The target was a lipocalin/cytosolic fatty-acid binding domain-containing protein from leotiomyceta.

Target sequence: MRPFSVVSLLVATTAAKKAIPSLWDSQCFYPQGDPGFELDSYLGRWYQVAGTIAPFTADCKCIFAEYELNDNGTVQVNNTCQAGNKPVSILGTATPADPEYGPAGVFRVQFPRGGPPDCPGPNYIVQDYSVEFALVQSNNFTTLFILSRQQHPEEKLIDVLRDSAVTIRGLSTVL

Starting nanobody, numbered sequentially along the chain: QVQLVESGGGLVQPGRSLRLSCAASGYTSNFLLMAWYRQAPGKQRELVASIGLGGRTLYADSVKGRFTISRDNGKNTVYLQMNSLKPEDTAVYYCNVFIKDYWGQGTQVTVSS

Backbone model:
Amino acid sequence: MRPFSVVSLLVATTAAKKAIPSLWDSQCFYPQGDPGFELDSYLGRWYQVAGTIAPFTADCKCIFAEYELNDNGTVQVNNTCQAGNKPVSILGTATPADPEYGPAGVFRVQFPRGGPPDCPGPNYIVQDYSVEFALVQSNNFTTLFILSRQQHPEEKLIDVLRDSAVTIRGLSTVL
Amino acid sequence: QVQLVESGGGLVQPGRSLRLSCAASGYTSNFLLMAWYRQAPGKQRELVASIGLGGRTLYADSVKGRFTISRDNGKNTVYLQMNSLKPEDTAVYYCNVFIKDYWGQGTQVTVSS
Repeated sequence: MRPFSVVSLLVATTAAKKAIPSLWDSQCFYPQGDPGFELDSYLGRWYQVAGTIAPFTADCKCIFAEYELNDNGTVQVNNTCQAGNKPVSILGTATPADPEYGPAGVFRVQFPRGGPPDCPGPNYIVQDYSVEFALVQSNNFTTLFILSRQQHPEEKLIDVLRDSAVTIRGLSTVL
Repeated sequence: QVQLVESGGGLVQPGRSLRLSCAASGYTSNFLLMAWYRQAPGKQRELVASIGLGGRTLYADSVKGRFTISRDNGKNTVYLQMNSLKPEDTAVYYCNVFIKDYWGQGTQVTVSS
């Protein structure tokens, strides 16, 4: 097992200045999760309001995800998305990742028809969240989502949120 | 613990300017969004301006052209330059950050002759 390392890069004093910390497991980089993550406060429904299109919903525009705790400690992931003319639900499971990858908000999400994983670690990392919004990124920073408890937060904020998400992802991929 | 400390409020005459500052401490990551809200007596808290990590701004219609929001990510500080102040701008101004949704204690701005 190769040692994990945290990579921090100090960036010059432009608008997007601080490097985003990450972990390296000899194959992939992983965003650091929120050390204050509490699963109970994260369960329920979230709407995707900004970010990249998720690969596991390739033919389906994601409207919202619902998270419920399973009896075995995994989390049921129920994504509802628009496929053509009507919503459909796609069920998956989020399994907590090994503690080496960070705090409790770090998961591997799998859907029944998903391909083999590219990385040995998690693909769903809650980097930051509140009662209303969450910032979630994948391994190697390939996807990033801003999630909201409201489906339609104030429309004027969405452009600022999208710009911030692109900036965060750019800082992550520089590493 | 994250703390947000506003400063720069006060009593000014109409047409004058104030600059508000809000310094964040106890948090080492960049905030995705930093914002100013205000609340006048008997009214709901309303967004005044926000600024994203990439510098994109959003302003309430009532302040466009008069107020300018800016941020210094190295200091985790957000500013609100308020020009051409009107009595309608009288309120407690609150600093807010996203995603954690932390709020400052507020700073009073009073515009009267």

All structures and binding effects described here came from computation, not from measurement.

## Round 1: L33M

The first edit was L33M, in the binder's CDR1, where leucine rested against target V160. The prediction marked it as probably a better binder, and it entered the working design. Methionine kept that contact and added L157 and L161 on the same target helix. Its longer, flexible chain likely reached more of this hydrophobic patch.

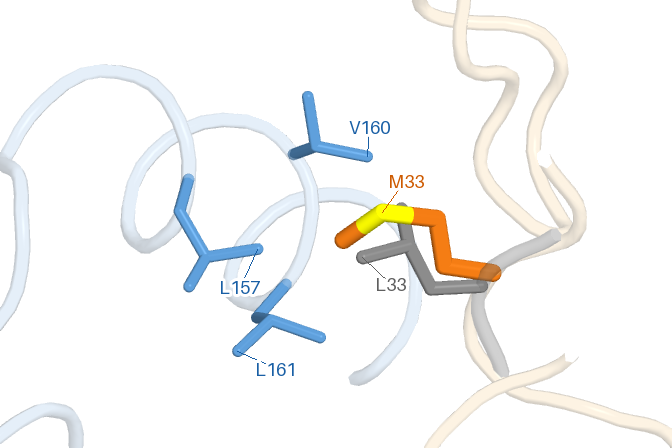
L33M beside target L157, V160 and L161, with the old side chain gray, the new one orange and target residues blue. Here and below, any dashes link polar atoms that lie close in one sampled model; some don't hold up in repeat predictions, and the text doesn't count them.

## Round 2: G52V and R56Y

Both edits lay in CDR2, where G52 grazed target V160 and S164, and R56 lay against target V160 and D163. The pair seemed to diminish predicted affinity sharply and was dropped. No reliable pose emerged, so there were no new contacts to read. Crowding by valine or a poorly fitting tyrosine could have been responsible.

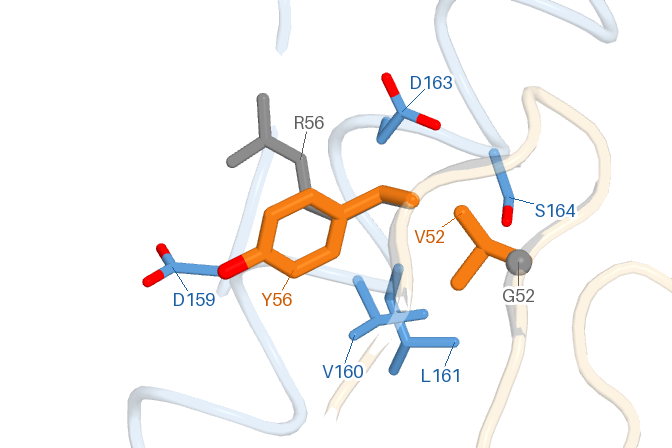
G52V and R56Y laid onto the earlier design's pose, near target D159, V160, D163 and S164.

## Round 3: T28K and I99E

T28K changed a CDR1 residue whose backbone hydrogen-bonded to target K18. I99E changed a CDR3 residue that contacted target Y129, S130, F133, A134 and L135, with a backbone hydrogen bond to S130. Together, these edits were predicted to favor binding, and both were kept.

K28 formed salt bridges with target D34 and D128, whereas E99 only brushed target Y129 and S130. Binder Y27, N30 and R56 gained contacts with target P35, I20 and D159, respectively, while binder K100 stopped packing against D128. The new charge pairs may have outweighed the lost hydrophobic contact, though this round could not separate the edits.

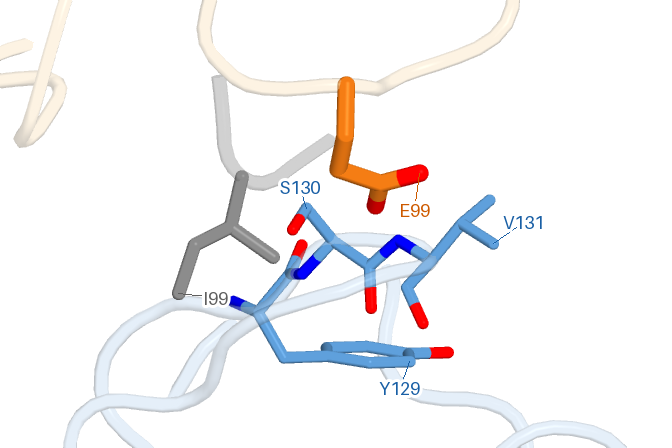
I99E near target Y129, S130 and V131, with the old binder laid onto the new pose.

## Round 4: R56Y and F98V

R56Y replaced an arginine that touched target V160 and D163 and formed a salt bridge with D159. F98V, in CDR3, removed a ring lying against target D128, Y129, S130, F133 and L161. The variant was computed to be probably a much worse binder and was set aside. It could not be placed on the target with confidence. R56Y had now appeared in two large losses, which made it suspect without clearing F98V.

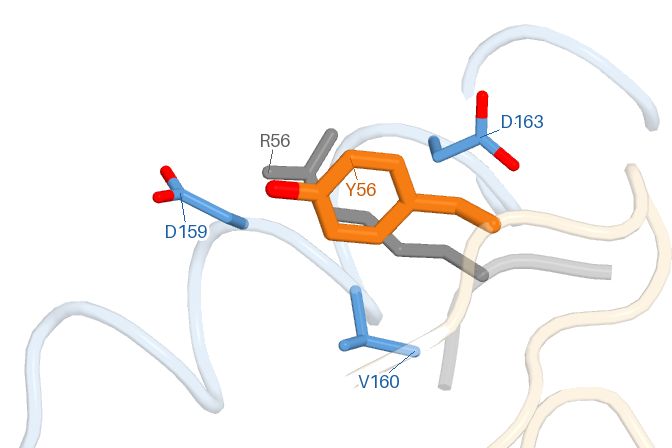
R56Y with target D159, V160 and D163.

## Round 5: L32A

L32A shortened a CDR1 leucine that contacted target D128, L135, L161, S164 and I168, and whose backbone hydrogen-bonded to D128 and S164. The edit seemed to enhance modelled affinity and joined the working design.

Alanine retained both backbone bonds but packed only against target D128. Binder M33 and L58 picked up contacts with target L161 and L157, respectively. A smaller side chain may have let its neighbors settle closer, so touching more of the target had not necessarily meant fitting it better.

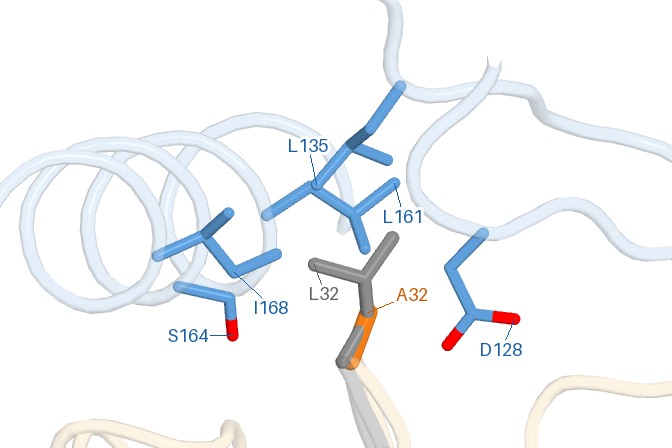
L32A with target D128, L135, L161, S164 and I168.

## Round 6: R56T

R56T replaced the CDR2 arginine lying along target D159, V160 and D163. This edit had a roughly neutral influence on predicted binding, and the working design kept arginine. Threonine lost D159, stayed against V160 and D163, and hydrogen-bonded to D163. Its hydroxyl plausibly made up for the lost reach and charge.

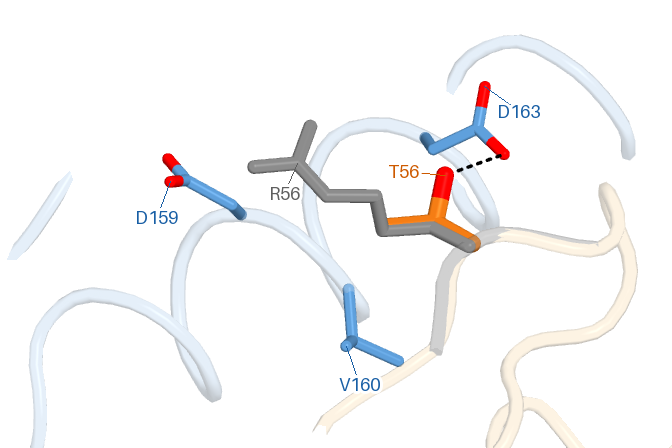
R56T beside target D159, V160 and D163.

## Round 7: K28T

K28T restored the original threonine in place of the lysine paired with target D34 and D128. The prediction labeled this probably a worse binder, so lysine stayed.

T28 made no lasting contact. Binder K100 gained a salt bridge to target D128, binder F98 and K100 gained hydrogen bonds, and binder E99 no longer sat near the like charges of target D34 and D128. These changes did not make up the loss. This single edit supported the inference that lysine at position 28 suited the acidic patch.

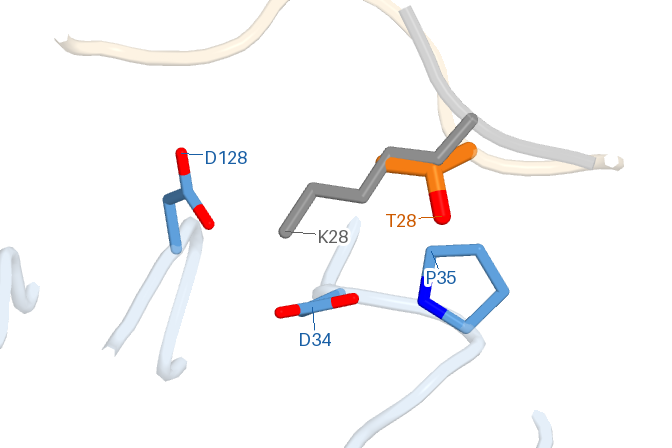
K28T with target D34, P35 and D128.

## Round 8: N30R and A32I

In CDR1, N30 lightly touched target K18, I20 and D128, while A32 sat against target D128 and made backbone hydrogen bonds to D128 and S164. N30R with A32I seemed to diminish computed affinity, and neither was kept.

R30 leaned on target I20. I32 contacted target D128, L135 and L161 and held the bond to S164, but lost the one to D128. The branched side chain may have displaced the backbone, although the paired result alone could not assign the cause.

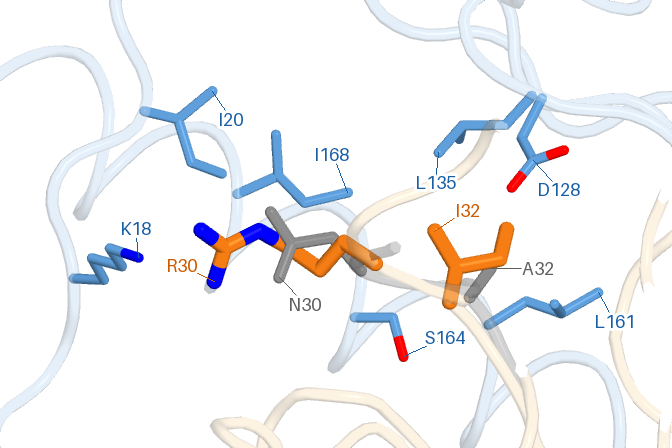
N30R and A32I with target K18, I20, D128, L135, L161 and S164.

## Round 9: F31Y and T57I

F31Y added a hydroxyl to a CDR1 ring that skimmed target D128, and T57I replaced a CDR2 threonine in marginal contact with target V160. The edits were predicted to disfavor binding strongly and were discarded. The variant had no dependable pose, and the faint original contacts did not explain so large a loss. Either residue might have helped to shape its loop.

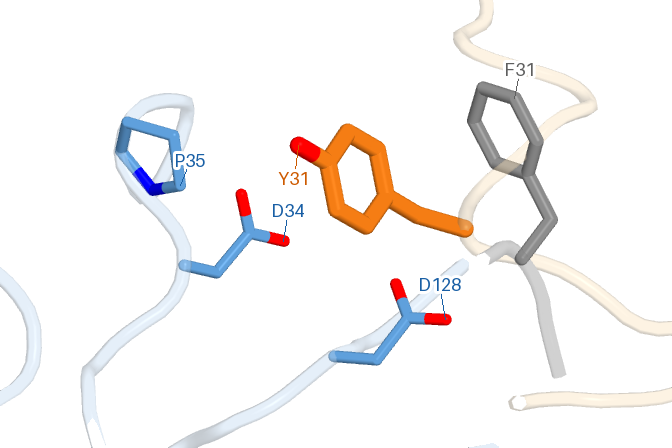
F31Y near target D34, P35 and D128.

## Round 10: N30R

N30R was next tried alone, replacing the asparagine that grazed target K18, I20 and D128. It was probably a neutral change for predicted binding, and the working design kept N30. Arginine again rested on target I20, with no apparent benefit. This pointed to A32I as the likely source of the loss in round 8, consistent with a preference for a small residue at position 32.

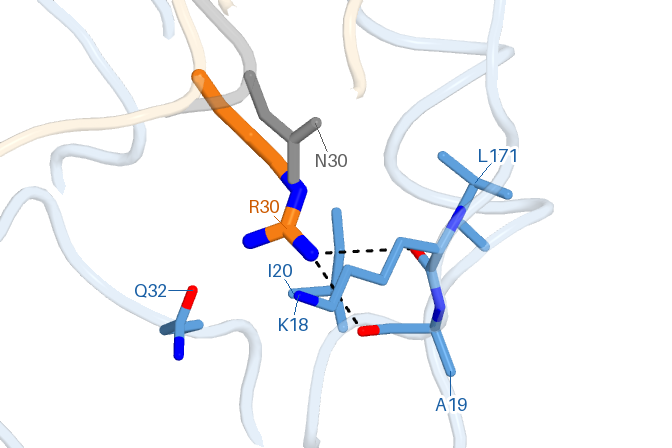
N30R with target K18, A19, I20, Q32 and L171.

## Round 11: N30I and M33F

N30I changed the same lightly engaged asparagine, and M33F replaced the methionine spanning target L157, V160 and L161. The pair seemed to diminish modelled affinity greatly and was not carried forward.

I30 contacted target I20, while F33 kept target L157 and L161 but lost V160. A rigid ring may have followed the helix less well than methionine. However, tolerance of arginine at position 30 did not establish tolerance of isoleucine, so either edit could have contributed.

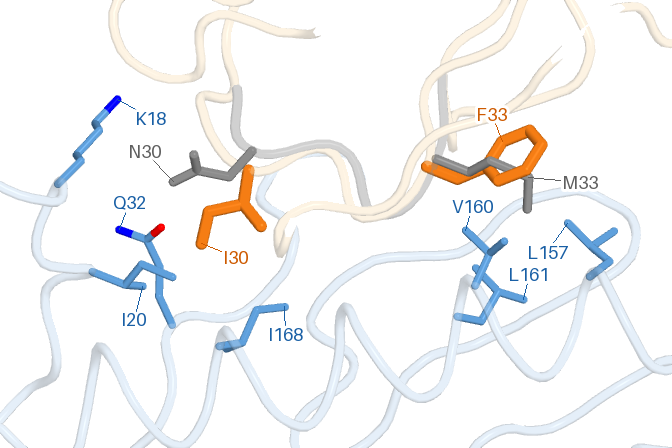
N30I and M33F with target K18, I20, L157, V160 and L161.

## Round 12: G54F

G54F put an aromatic ring on a CDR2 glycine that just reached target D163, S164 and T167. The edit strongly disfavored binding in the prediction, and glycine stayed. No trustworthy pose was found. There was probably too little room for a ring beside the target helix, or the loop needed a backbone shape that glycine adopts more easily.

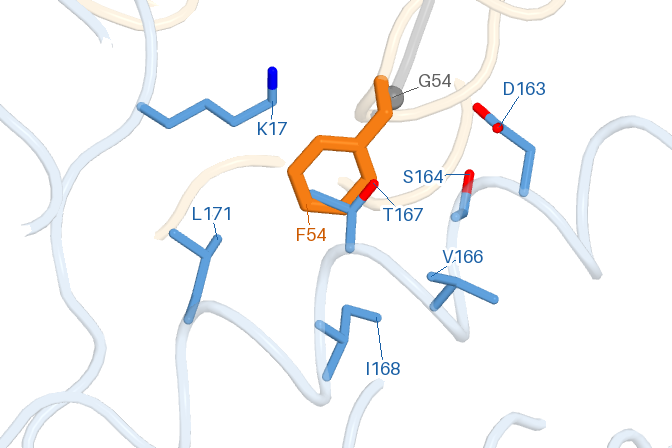
G54F laid onto the earlier design's pose, near target D163, S164, T167 and I168.

## Round 13: G52S and F98S

G52S changed the CDR2 glycine that brushed target V160 and S164. F98S removed the CDR3 ring contacting target D128, Y129, S130, F133, L135 and L161. The variant was computed to be probably a better binder, and both edits entered the working design.

S52 lay against target V160 and D163 and hydrogen-bonded to D163. S98 hydrogen-bonded to target D128 and still touched F133. Binder Y27 gained a hydrogen bond to target D34, and binder K28 and M33 reached target P35 and F133, respectively. Binder L58 lost target L157, while binder E99 was no longer close to target D34 and D128. Small hydrogen-bond donors likely suited the target's aspartates, and reduced repulsion may have helped, but neither serine could be credited alone.

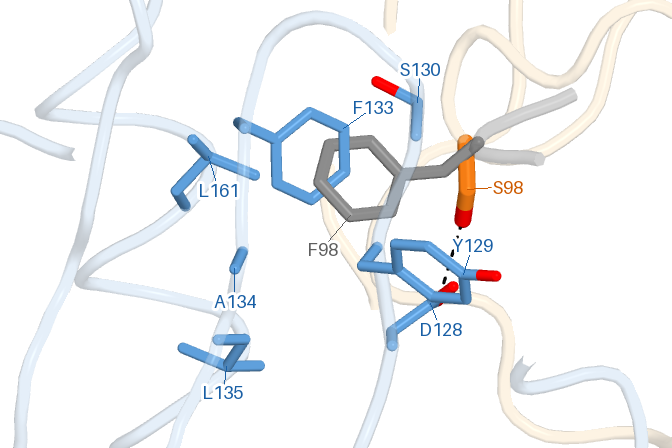
F98S with target D128, Y129, S130, F133, L135 and L161.

## Round 14: L58V

L58V shortened a CDR2 leucine resting on target K156. The edit seemed to leave predicted affinity about intact, and leucine was retained. Valine touched target K156 and V160, while binder M33 lost its contact with target F133. The gain and the loss may have offset each other.

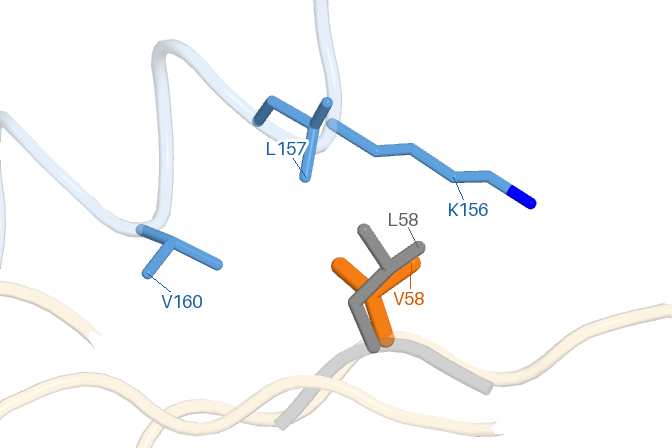
L58V beside target K156, L157 and V160.

## Round 15: S50N and R56T

In CDR2, S50N replaced a serine that grazed target V160, and R56T replaced the arginine that lay against target D159 and D163 and was salt-bridged to D159. Together they had a roughly neutral influence on computed binding, and neither was adopted.

N50 only skimmed target L157 and V160. T56 again contacted target V160 and hydrogen-bonded to D163, while binder K28 lost its contact with target P35 and its salt bridge to D128. As in round 6, the threonine's bond may have compensated for what was lost.

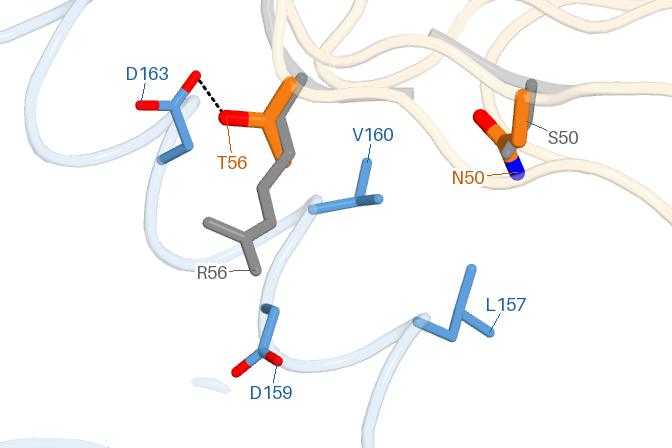
S50N and R56T with target L157, D159, V160 and D163.

## What the predictions favored

The best design overall was the working design from round 13, carrying T28K, L32A, L33M, G52S, F98S and I99E. It was predicted to bind far better than the starting nanobody, with a confidently modelled interface.

Final sequence: QVQLVESGGGLVQPGRSLRLSCAASGYKSNFAMMAWYRQAPGKQRELVASISLGGRTLYADSVKGRFTISRDNGKNTVYLQMNSLKPEDTAVYYCNVSEKDYWGQGTQVTVSS

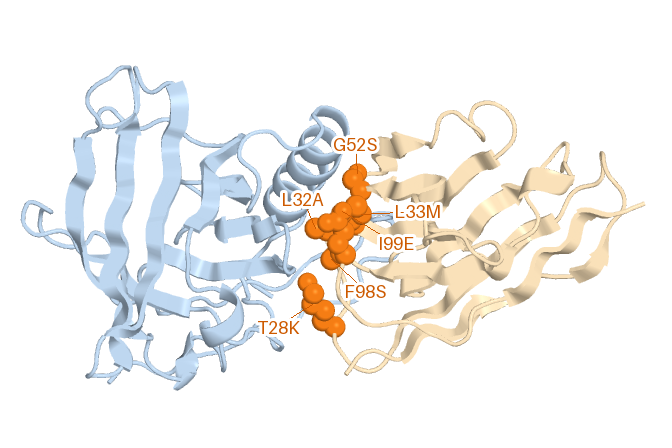
The whole final complex, with the target pale blue, the binder pale orange and side chains that differ from the start as orange spheres.

The predictions favored positive charges and hydrogen-bond donors facing target D34 and D128. Binder K28 and K100 supplied the charges, and Y27 and S98 added hydrogen bonds, though only K28 was tested alone. Nearby, they favored a small residue at binder position 32, with its backbone bonded to target D128 and S164, and a flexible hydrophobic methionine at 33, which finished against target F133 and L157. E99 arrived alongside K28 and was never shown to help by itself.

Along the target helix, the favored design used small binder residues, S52 and G54, to hydrogen-bond to target D163, while the unedited binder L53 covered target S164, T167 and I168. Other binder positions allowed some choice: asparagine or arginine at 30, arginine or threonine at 56, and leucine or valine at 58.

The predictions disfavored giving up lysine at binder position 28 and placing bulky side chains at 32 or 54. They also strongly disfavored every pair containing F31Y, M33F or R56Y, although none of those aromatic edits was separated from its partner.